The target is the DNA-directed RNA polymerase subunit beta from Rothia, part of the enzyme that copies DNA into RNA; the sequence here may be only one domain of it.

Target sequence: MSERERAETAQTQPEQQTQPEAQNQPEVGSQPGGLTPVERRILEVERRRFKHQGSKEKAIIAAGFTPIAYYQRLNVMLDDERVRAAAPQIIDVLRARRDTD

Starting antibody, heavy then light variable domain: VH: EVQLVESGGGLVQPGGSLRLSCAASGFTFRNYFIHWVRQAPGKGLEWVASIYIFYGVTYYADSVKGRFTISADTSKNTAYLQMNSLRAEDTAVYYCARLDGYFNIGKYESYWGQGTLVTVSS VL: DIQMTQSPSSLSASVGDRVTITCRASQSILNNLAWYQQKPGKAPKLLIYSASTRPSGVPSRFSGSRSGTDFTLTISSLQPEDFATYYCQQYYIFPLTFGQGTKVEIK

The two are predicted to dock like this:
Amino acid sequence: MSERERAETAQTQPEQQTQPEAQNQPEVGSQPGGLTPVERRILEVERRRFKHQGSKEKAIIAAGFTPIAYYQRLNVMLDDERVRAAAPQIIDVLRARRDTD
Amino acid sequence: EVQLVESGGGLVQPGGSLRLSCAASGFTFRNYFIHWVRQAPGKGLEWVASIYIFYGVTYYADSVKGRFTISADTSKNTAYLQMNSLRAEDTAVYYCARLDGYFNIGKYESYWGQGTLVTVSS
Amino acid sequence: DIQMTQSPSSLSASVGDRVTITCRASQSILNNLAWYQQKPGKAPKLLIYSASTRPSGVPSRFSGSRSGTDFTLTISSLQPEDFATYYCQQYYIFPLTFGQGTKVEIK
């Protein structure tokens, strides 16, 4: 099962399934033209500035992810045109950062 | 078929340097963490370093920080471990591995290379 | 850092025996634990992830469970090919850490 799958815990919004233990569960609550709760939490972390990688790691865990699951999910989101359409500014900034070679 | 092949191991004196390579095939290299895990003779597994290739995010074990550098070249589908200031306790078989993060895309897999031996000895 | 304390360090068993190996995390890792099997001269092979999930191709005699910070790998009926060293590994936070291993030997 997946992703790493996802376990119990709810996000702070209206409930549901959240990870850290449920990081490999199927997405629930997908919304046309909008972001899922998982996608919103990831972009919330990405909008913050961190002085240190350890501080970002703590925020990732607090948002309900392991670092491995977080970055792999973020990579999928950056190539998803539905996600880009819902959050074009942050997605375009993140895309611009990805290739340094 | 997913494959990982390490190379670059050998005998080196203390204080020396080596660069290990991990050539990958069968998957889109930039989408995954690549890890280096080592095993000293007769001992257990020890994680060494990880890179998330897409963003270049890196992590290191405390025992190697400042001496080892993990990197990747996506045009060659290859990850590297540059090992400087080598010590006898760095003697080990070094594996590279793709250890998936467990999210909902149906790829809950673990792939390891065959390992490459690094011996640090006078 | 999260220490993984694995026990026993070795055990002897006969084909057909039920074998139990335990691993304790020094703090909560939720279900972010994997079990690996390693045979001499070979790379580790994933047996269990997410504490209790068996990947495709792993025989059903292998199972994992969690109670708090205690994790258990069970082999319900040991087969000749199961004599190997087993490692737990947490992947909740970096640094990733392994237990010290359990060698399962033929009695």
């Amino acid at each position: 099962m997946s992703e790493r799958e996802r376990a119990e815990t709810a996000q702070t919004q209206p409930e549901q399934q959240t990870q850290p233990e449920a990081q490999n569960q199927p997405e629930v609550g997908s919304q046309p033209g909008g972001l899922t709760p998982v996608e919103r939490r990831i972009l919330e972390v990405e909008r913050r500035r961190f002085k240190h990688q350890g501080s970002k790691e703590k925020a990732i865990i607090a948002a309900g992810f392991t670092p491995i699951a977080y970055y792999q999910r973020l990579n999928v989101m950056l190539d998803d045109e539905r996600v880009r359409a819902a959050a074009p500014q942050i997605i375009d900034v993140l895309r611009a950062r990805r290739d340094t070679d | 078929e997913v494959q990982l092949v390490e190379s670059g191991g050998g005998l080196v004196q203390p204080g020396g340097s080596l660069r290990l390579s991990c050539a990958a095939s069968g998957f889109t290299f930039r989408n995954y963490f690549i890890h280096w895990v080592r095993q000293a003779p007769g001992k257990g597994l020890e994680w060494v370093a990880s890179i998330y290739i897409f963003y270049g995010v890196t992590y290191y074990a405390d025992s190697v920080k400042g001496r080892f550098t993990i990197s990747a070249d996506t045009s060659k589908n290859t990850a590297y471990l540059q090992m400087n200031s080598l010590r006898a306790e760095d003697t080990a078989v070094y594996y590279c591995a793709r250890l998936d993060g467990y999210f909902n895309i149906g790829k809950y897999e673990s792939y390891w290379g065959q390992g490459t031996l690094v011996t640090v000895s006078s | 850092d999260i220490q993984m304390t694995q026990s026993p360090s070795s055990l002897s068993a006969s084909v057909g025996d039920r074998v139990t190996i335990t691993c304790r995390a020094s703090q909560s890792i939720l279900n972010n634990l994997a079990w690996y099997q390693q045979k001499p001269g070979k790379a580790p092979k994933l047996l269990i992830y997410s504490a209790s999930t068996r990947p495709s191709g792993v025989p059903s005699r292998f199972s994992g469970s969690r109670s708090g910070t205690d994790f258990t790998l069970t082999i319900s009926s040991l087969q000749p090919e199961d004599f190997a060293t087993y490692y737990c590994q947490q992947y909740y936070i970096f640094p990733l850490t392994f237990g010290q291993g359990t060698k399962v030997e033929i009695k």

Residues are numbered sequentially along each chain, not by an antibody scheme. The structures and the binding changes described here are all computed by a model that scores predicted interfaces; none is measured.

The site on the target is mostly helical, with an apolar stripe of Ile61, Pro67, Ile68, Tyr71, Leu74 and Leu78. Polar and charged residues flank it: Gln53, Glu57, Gln72, Asn75 and Arg98. In the starting model, heavy Phe33 sits on target Ile68 and Tyr71. Heavy Tyr52, Phe54 and Tyr55 cover the stretch from Tyr71 to Arg98, and heavy Asn31 hydrogen-bonds to Asn75. The light chain adds Ile93 against Ile61 and Phe94 against Pro67 and Ile68. Each candidate below carries one or more mutations on the parent, meaning the best design so far.

## Candidate 1

Q: The parent is the starting antibody. In CDR-H2, heavy tyrosine 52 to phenylalanine and tyrosine 55 to phenylalanine; in CDR-H3, heavy lysine 107 to glycine. What happens?

A: Predicted binding is improved, and this candidate becomes the parent. Phe52 keeps Tyr52's contacts with target Tyr71, Gln72 and Asn75 but gives up a hydrogen bond to the backbone of Tyr71. Phe55 stays on Tyr71 and Leu74 and trades Arg98 for Leu78. Position 107 touches nothing before or after. A plausible reason is that plain rings suit this apolar stripe better than hydroxyl-bearing ones, though the three mutations are not separated.

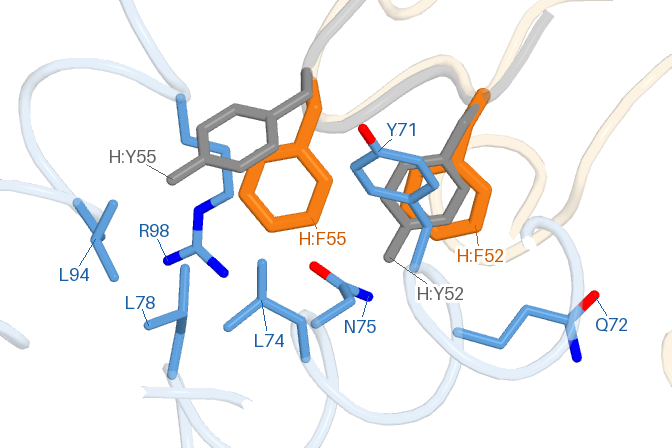
Heavy Tyr52 to Phe and Tyr55 to Phe near target Tyr71, Leu74, Asn75 and Leu78, with the old side chains gray, the new ones orange and the target's residues blue. The close-ups each come from a single predicted structure, whose polar contacts are dashed; only those that persist from model to model count as bonds in the text.

## Candidate 2

Q: Heavy tyrosine 32 to valine in CDR-H1, heavy tyrosine 102 to leucine in CDR-H3 and light phenylalanine 94 to leucine in CDR-L3. How does the parent take these?

A: Predicted binding is greatly reduced, so the parent stays. Light Phe94 had touched target Pro67 and Ile68, with a backbone hydrogen bond to Glu57; Leu94 keeps only Ile68. Heavy Tyr32 and Tyr102 had little contact to lose. The antibody also shifts, losing heavy Asn31's hydrogen bond to Asn75 and light Ile93's contact with Ile61. The smaller, non-aromatic Leu94 may cover the site less well, but the mutations come as a set.

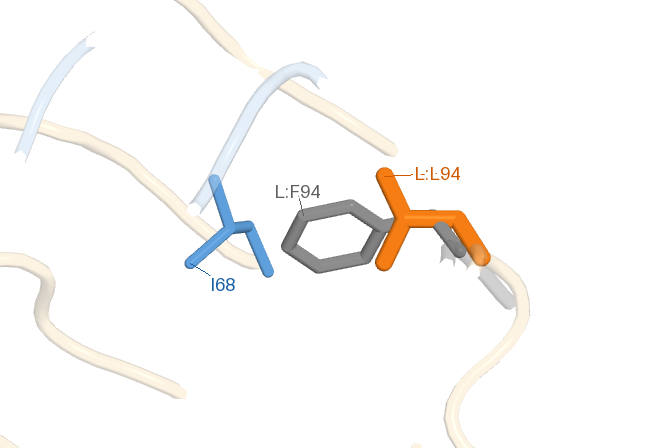
Light Phe94 to Leu beside target Ile68, with the old binder laid onto the new pose.

## Candidate 3

Q: Heavy phenylalanine 33 to valine and histidine 35 to glutamate in CDR-H1, with heavy valine 57 to serine in CDR-H2. Does the parent's binding hold?

A: It does not: predicted binding is greatly reduced, and the parent is kept. In the parent, Phe33 lies on target Ile68 and Tyr71, His35 grazes Ile68, and Val57 touches Tyr71. The model cannot place this candidate reliably, so its new contacts are unknown. Putting a negative charge near Ile68 and a polar serine near Tyr71 probably suits this apolar ground poorly, but no single mutation can be blamed.

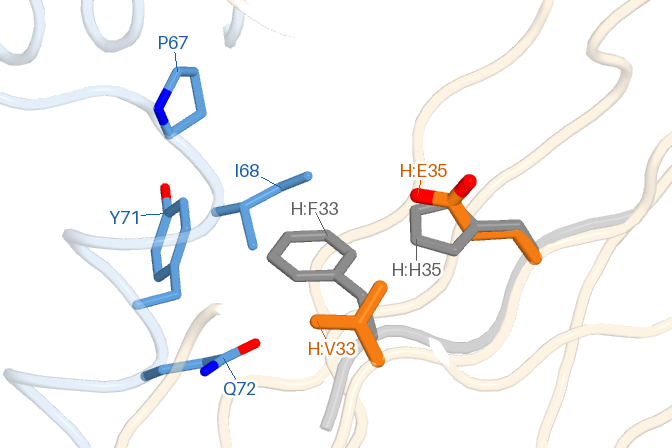
Heavy Phe33 to Val and His35 to Glu near target Pro67, Ile68, Tyr71 and Gln72, with the variant laid onto the earlier design's pose.

## Candidate 4

Q: A single mutation in CDR-H2: heavy phenylalanine 52 to leucine. Can another apolar side chain do the job?

A: Not fully. Predicted binding is reduced, and the parent stays. Phe52 touches target Tyr71, Gln72 and Asn75, whereas Leu52 reaches only Tyr71. Since nothing else changes, the loss belongs to this position. Leucine is apolar too, so the likely shortfall is the ring and its broader contact.

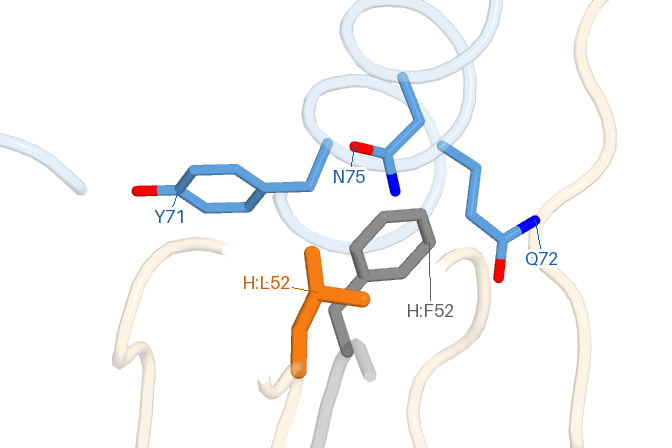
Heavy Phe52 to Leu near target Tyr71, Gln72 and Asn75.

## Candidate 5

Q: Heavy phenylalanine 54 to isoleucine and valine 57 to aspartate in CDR-H2, plus heavy tyrosine 108 to lysine in CDR-H3. What does the model predict?

A: Greatly reduced binding; the parent is unchanged. Phe54 had rested on target Asn75 and Arg98, and Val57 on Tyr71, while Tyr108 had no contact. With no reliable placement for this candidate, what replaces those contacts is unknown. A charged aspartate in place of an apolar valine is a plausible cost, though the shared result cannot be assigned to it.

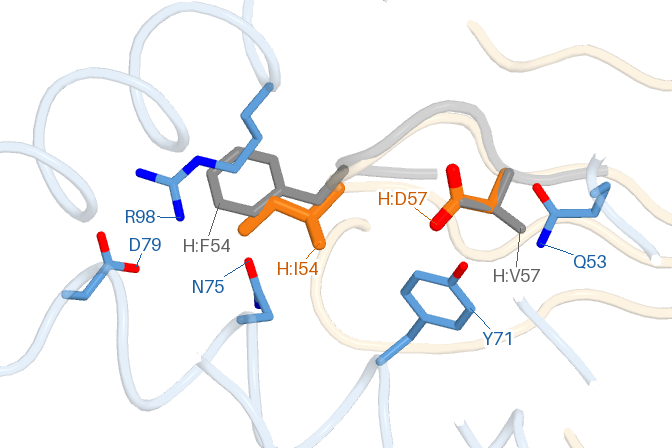
Heavy Phe54 to Ile and Val57 to Asp near target Tyr71, Asn75 and Arg98, with the variant laid onto the earlier design's pose.

## Candidate 6

Q: Heavy phenylalanine 54 to lysine in CDR-H2, heavy glycine 101 to proline in CDR-H3 and light tyrosine 92 to leucine in CDR-L3. Where does this leave the parent?

A: In place, because predicted binding is greatly reduced. The parent's Phe54 touches target Asn75 and Arg98, Gly101 lies lightly against Ile68, Ala69 and Gln72, and light Tyr92 meets Ile61. The candidate's own pose is too uncertain to read. Lysine brings a positive charge towards Arg98, and proline stiffens the loop; either might hurt, but neither is tested alone.

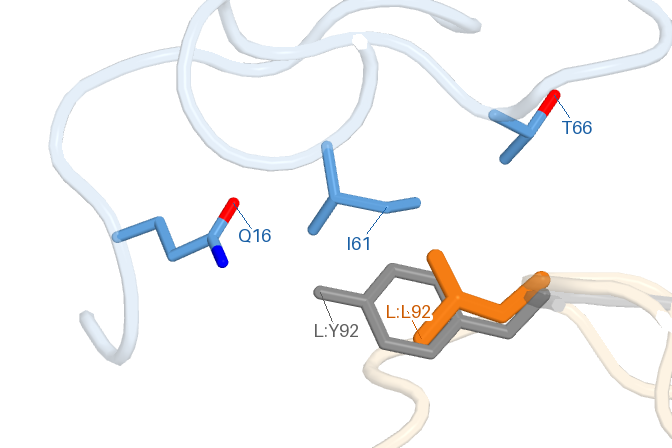
Light Tyr92 to Leu near target Gln16, Ile61 and Thr66, with the variant laid onto the earlier design's pose.

## Candidate 7

Q: Heavy phenylalanine 33 to leucine in CDR-H1, heavy phenylalanine 55 to tryptophan in CDR-H2 and light phenylalanine 94 to arginine in CDR-L3. Three phenylalanines change at once; with what effect?

A: Predicted binding drops by a large margin, and the parent stays. These rings cover much of the apolar stripe: Phe33 on target Ile68 and Tyr71, Phe55 on Tyr71, Leu74 and Leu78, and light Phe94 on Pro67 and Ile68. The model offers no dependable pose for the replacements. Arginine's charge is a likely misfit beside Pro67 and Ile68, yet the shares of the three mutations remain unknown.

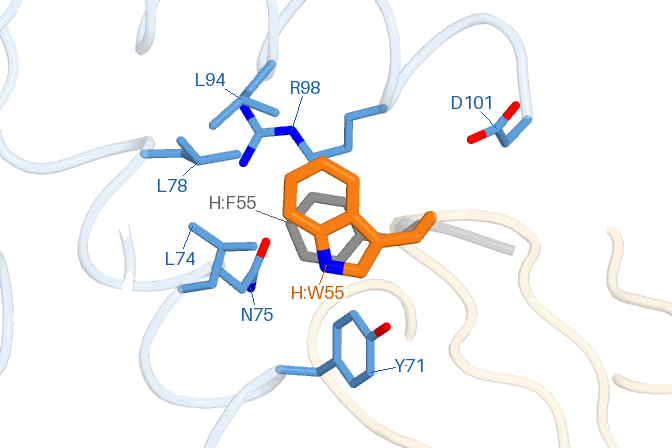
Heavy Phe55 to Trp near target Tyr71, Leu74, Leu78 and Arg98, with the variant laid onto the earlier design's pose.

## Candidate 8

Q: Heavy arginine 30 to serine in CDR-H1, with heavy phenylalanine 103 to valine and isoleucine 105 to threonine in CDR-H3. Is this a gain or a loss?

A: A gain: predicted binding is improved, and this candidate becomes the parent. The contacts do not explain why. Phe103 had touched target Pro20, Glu21 and Ala69, and Val103 touches nothing consistently; Arg30 had only brushed Asn75, and position 105 is idle throughout. The antibody shifts slightly, and the three mutations cannot be ranked.

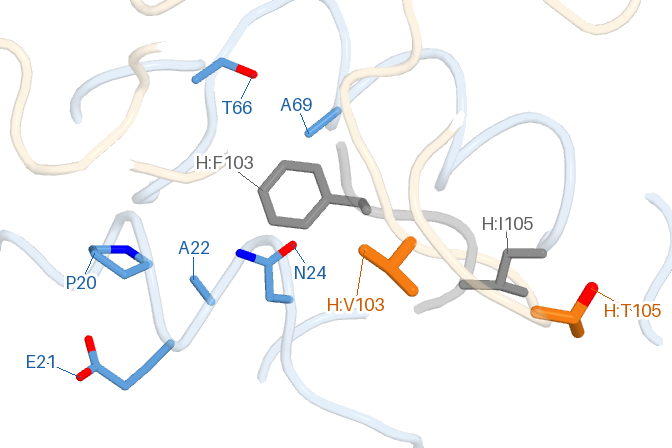
Heavy Phe103 to Val and Ile105 to Thr near target Pro20, Glu21, Thr66 and Ala69.

## Candidate 9

Q: Heavy asparagine 31 to glycine and phenylalanine 33 to tyrosine in CDR-H1, plus light leucine 30 to threonine in CDR-L1. Do these gentle-looking mutations matter?

A: They do, with predicted binding greatly reduced and the parent retained. Yet much survives: Gly31 still hydrogen-bonds to target Asn75, now through its backbone, and Tyr33 still touches Ile68 and Tyr71. Light Thr30 has less hold on Gln19 than Leu30 did. Elsewhere, light Tyr92 loses Ile61 and light Phe94 loses its backbone bond to Glu57. These losses fit the direction, but the contacts do not clearly account for its size.

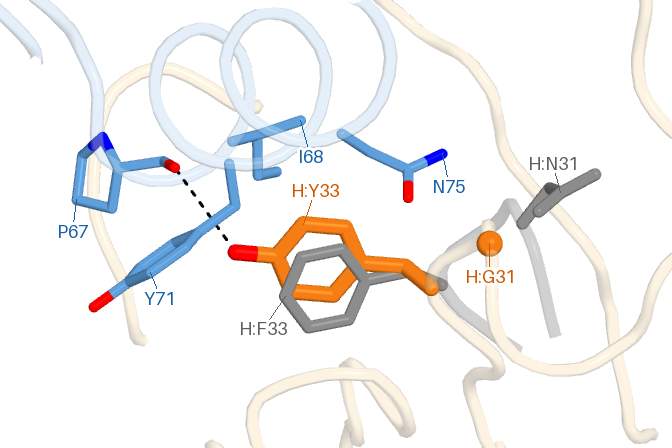
Heavy Phe33 to Tyr and Asn31 to Gly near target Pro67, Ile68, Tyr71 and Asn75.

## Candidate 10

Q: Heavy phenylalanine 33 to tyrosine in CDR-H1, heavy phenylalanine 52 to tryptophan in CDR-H2 and light leucine 30 to tyrosine in CDR-L1. Do larger aromatic side chains help the parent?

A: Not in this combination. Predicted binding is greatly reduced, and the parent remains. The antibody settles in a different pose in which none of the three new side chains holds the target. Gone are Phe33's contacts with target Ile68 and Tyr71, Phe52's with Tyr71, Gln72 and Asn75, and light Leu30's with Gln19. Tryptophan may be too large for the space phenylalanine 52 fills, but the set does not isolate it.

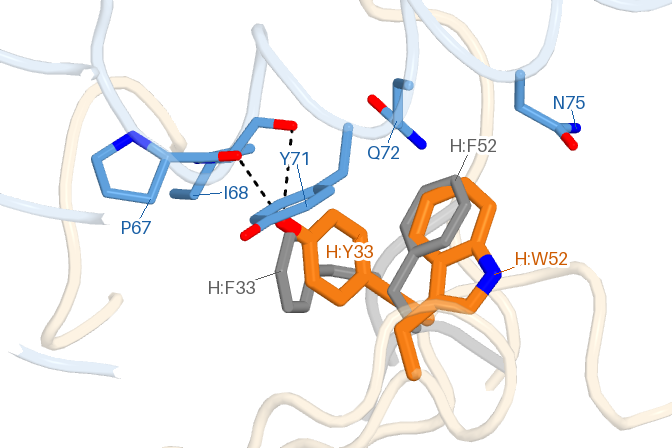
Heavy Phe52 to Trp and Phe33 to Tyr near target Ile68, Tyr71, Gln72 and Asn75.

## Candidate 11

Q: One mutation in CDR-H2: heavy phenylalanine 52 to asparagine. Can a small polar side chain earn its place here?

A: Predicted binding is greatly reduced, and the parent stays. Asn52 finds a hydrogen bond to target Glu57, but contact with Tyr71, Gln72 and Asn75 disappears. The antibody shifts as well, so heavy Asn31 loses its bond to Asn75 and heavy Phe55 loses Asn75 and Leu78. One new polar contact probably cannot repay the lost apolar cover.

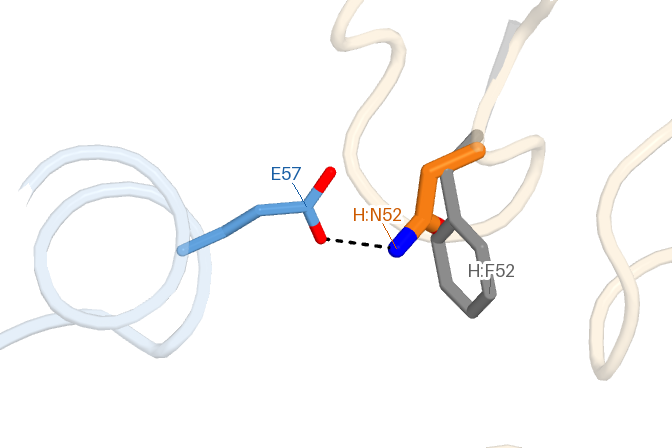
Heavy Phe52 to Asn near target Glu57, with the old binder laid onto the new pose.

## Candidate 12

Q: Heavy tyrosine 32 to aspartate in CDR-H1, with heavy phenylalanine 52 to tyrosine and phenylalanine 54 to tyrosine in CDR-H2. Does adding hydroxyls and a charge suit the parent?

A: The model says no: predicted binding is greatly reduced, and the parent is kept. There Phe52 covers target Tyr71, Gln72 and Asn75, Phe54 touches Arg98, and Tyr32 only skims Gln72. The candidate has no trustworthy pose to compare. The added polarity may be unwelcome, but which mutation does the harm is unresolved.

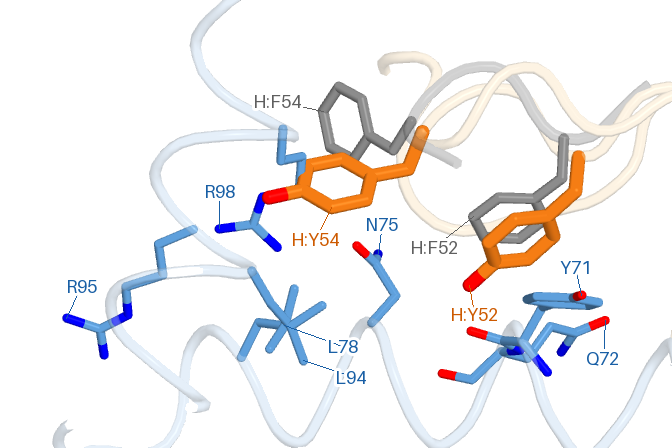
Heavy Phe52 to Tyr and Phe54 to Tyr near target Tyr71, Gln72, Asn75 and Arg98, with the variant laid onto the earlier design's pose.

## Candidate 13

Q: Heavy phenylalanine 55 to tyrosine and tyrosine 59 to isoleucine in CDR-H2, with light isoleucine 93 to leucine in CDR-L3. How much does the parent's binding change?

A: By a lot, downward: predicted binding is greatly reduced, and the parent stands. Its Phe55 lies on target Tyr71, Leu74, Asn75 and Leu78, its Tyr59 on Gln53, and its light Ile93 on Ile61. No reliable pose shows what follows. A hydroxyl at position 55 may fit poorly beside the leucines, though the other two mutations could matter as much.

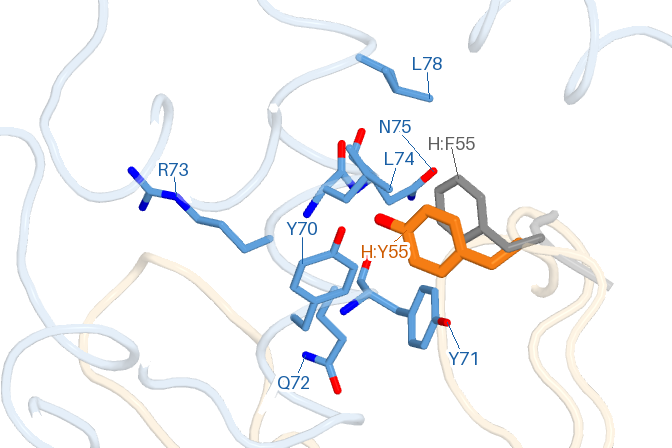
Heavy Phe55 to Tyr near target Tyr71, Leu74, Asn75 and Leu78, with the variant laid onto the earlier design's pose.

## Candidate 14

Q: A lone mutation in CDR-H3: heavy glycine 101 to alanine. What can one methyl group do?

A: Predicted binding is improved, and this candidate becomes the parent. Ala101 keeps the backbone hydrogen bond to target Gln72 and adds contact with Ile68 and Ala69. A small shift also brings heavy Asp100 onto Gln72 and heavy Val103 onto Val38 and Phe65. The likely reason is that a small apolar group suits these apolar neighbors.

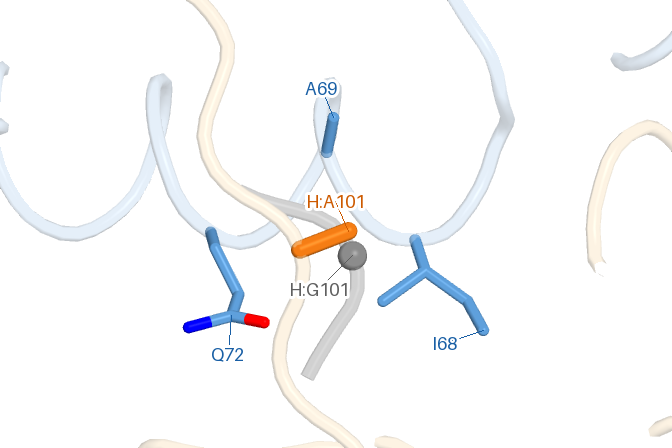
Heavy Gly101 to Ala near target Ile68, Ala69 and Gln72, with the old binder laid onto the new pose.

## Candidate 15

Q: One mutation in CDR-L3: light phenylalanine 94 to tryptophan. Does a bigger ring serve as well?

A: Far from it. Predicted binding is greatly reduced, and the parent stays. Phe94 had touched target Pro67 and Ile68 and made a backbone hydrogen bond to Glu57. In the new model the antibody sits differently, and Trp94 lies on Gln89 instead. The extra bulk probably does not fit where phenylalanine does.

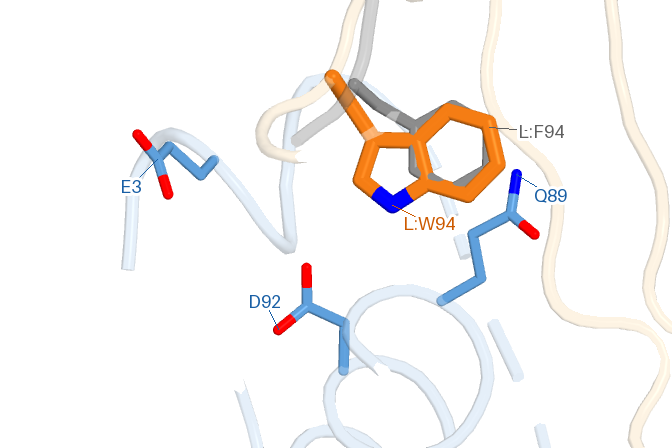
Light Phe94 to Trp near target Glu3, Gln89 and Asp92, with the old binder laid onto the new pose.

## Candidate 16

Q: Heavy phenylalanine 54 to glutamine in CDR-H2, heavy alanine 101 to leucine in CDR-H3 and light leucine 30 to lysine in CDR-L1. What becomes of the parent?

A: It stays, since predicted binding is greatly reduced. Phe54 had touched target Arg98 and Asp101; Ala101 had lain on Ile68 and Ala69, with its backbone bonded to Gln72; light Leu30 had no lasting contact. The candidate's pose is unreliable. Leucine may be too bulky where alanine fits, but this group of mutations cannot prove it.

## Candidate 17

Q: A single mutation in CDR-H2: heavy phenylalanine 52 to arginine. Will a long, charged side chain do?

A: Predicted binding is greatly reduced, and the parent is kept. Arg52 still lies on target Tyr71 but loses Gln72 and Asn75. Nearby, heavy Thr58 loses its backbone hydrogen bond to Gln53 and heavy Asp100 its contact with Gln72, while heavy Tyr59 gains a hydrogen bond to Gln53. A charged chain is probably a poor stand-in for an apolar ring here.

## Candidate 18

Q: Heavy phenylalanine 54 to lysine in CDR-H2, heavy asparagine 104 to glutamate in CDR-H3 and light asparagine 32 to histidine in CDR-L1. How do these charges and contacts balance?

A: Predicted binding is improved, and this candidate replaces the parent. Glu104 gives up Asn104's hydrogen bond to the backbone of target Gln25 and forms a salt bridge with Arg73. Light His32 makes fuller contact with Thr66. Lys54 loses Asp101 and sits near Arg98, a like charge that should not help. The opposite charges at Glu104 and Arg73 are the likeliest source of gain, though untested alone.

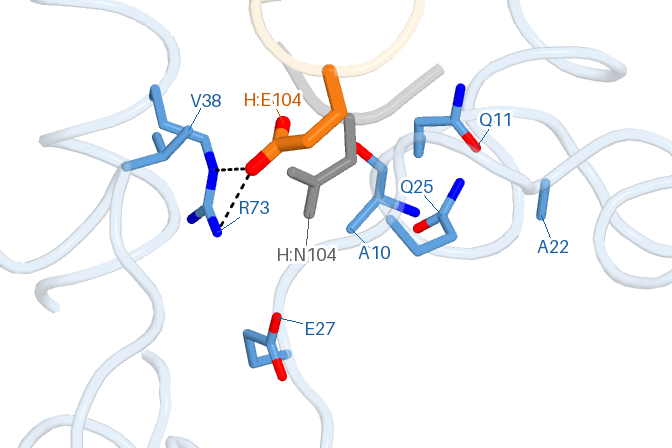
Heavy Asn104 to Glu near target Gln25, Glu27, Val38 and Arg73.

## What this target wants from a binder

The last candidate is the overall best, with predicted binding greatly improved over the starting antibody.

Final design, heavy then light variable domain: VH: EVQLVESGGGLVQPGGSLRLSCAASGFTFSNYFIHWVRQAPGKGLEWVASIFIKFGVTYYADSVKGRFTISADTSKNTAYLQMNSLRAEDTAVYYCARLDAYVETGGYESYWGQGTLVTVSS VL: DIQMTQSPSSLSASVGDRVTITCRASQSILNHLAWYQQKPGKAPKLLIYSASTRPSGVPSRFSGSRSGTDFTLTISSLQPEDFATYYCQQYYIFPLTFGQGTKVEIK

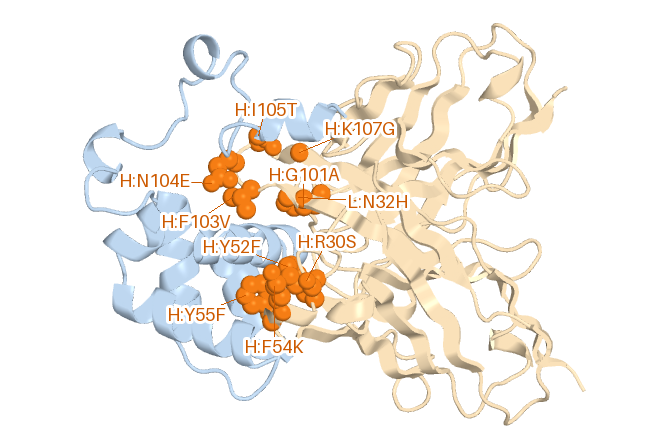
The whole final complex, with the target pale blue, the binder pale orange and the side chains that differ from the start shown as orange spheres.

The predictions favor an apolar, aromatic core on target Ile68, Tyr71, Leu74 and Leu78. Heavy position 52 is the clearest lesson: phenylalanine is preferred, and leucine, asparagine and arginine each lose alone. Tyrosine and tryptophan there also appear in losing sets, which is weaker evidence. Light position 94 also wants phenylalanine; tryptophan fails alone, and leucine and arginine fail in company.

Phenylalanine at heavy 33 and 55 is favored too, but every alternative there was tested alongside other mutations. The same doubt covers apolar valine at heavy 57, tyrosine at heavy 59, and light Tyr92 and Ile93 near target Ile61.

Heavy position 101 wants something small: alanine beats glycine on its own, while proline and leucine appear only in losing sets. At heavy 104, a negative charge facing target Arg73 looks promising but is not isolated. Heavy 54 is less settled, since lysine appears in both a losing and a winning set, so its charge near Arg98 is no model to copy.

Above all, the predictions advise against placing polar or charged side chains on the apolar stripe, or oversized ones where a phenylalanine or alanine already fits.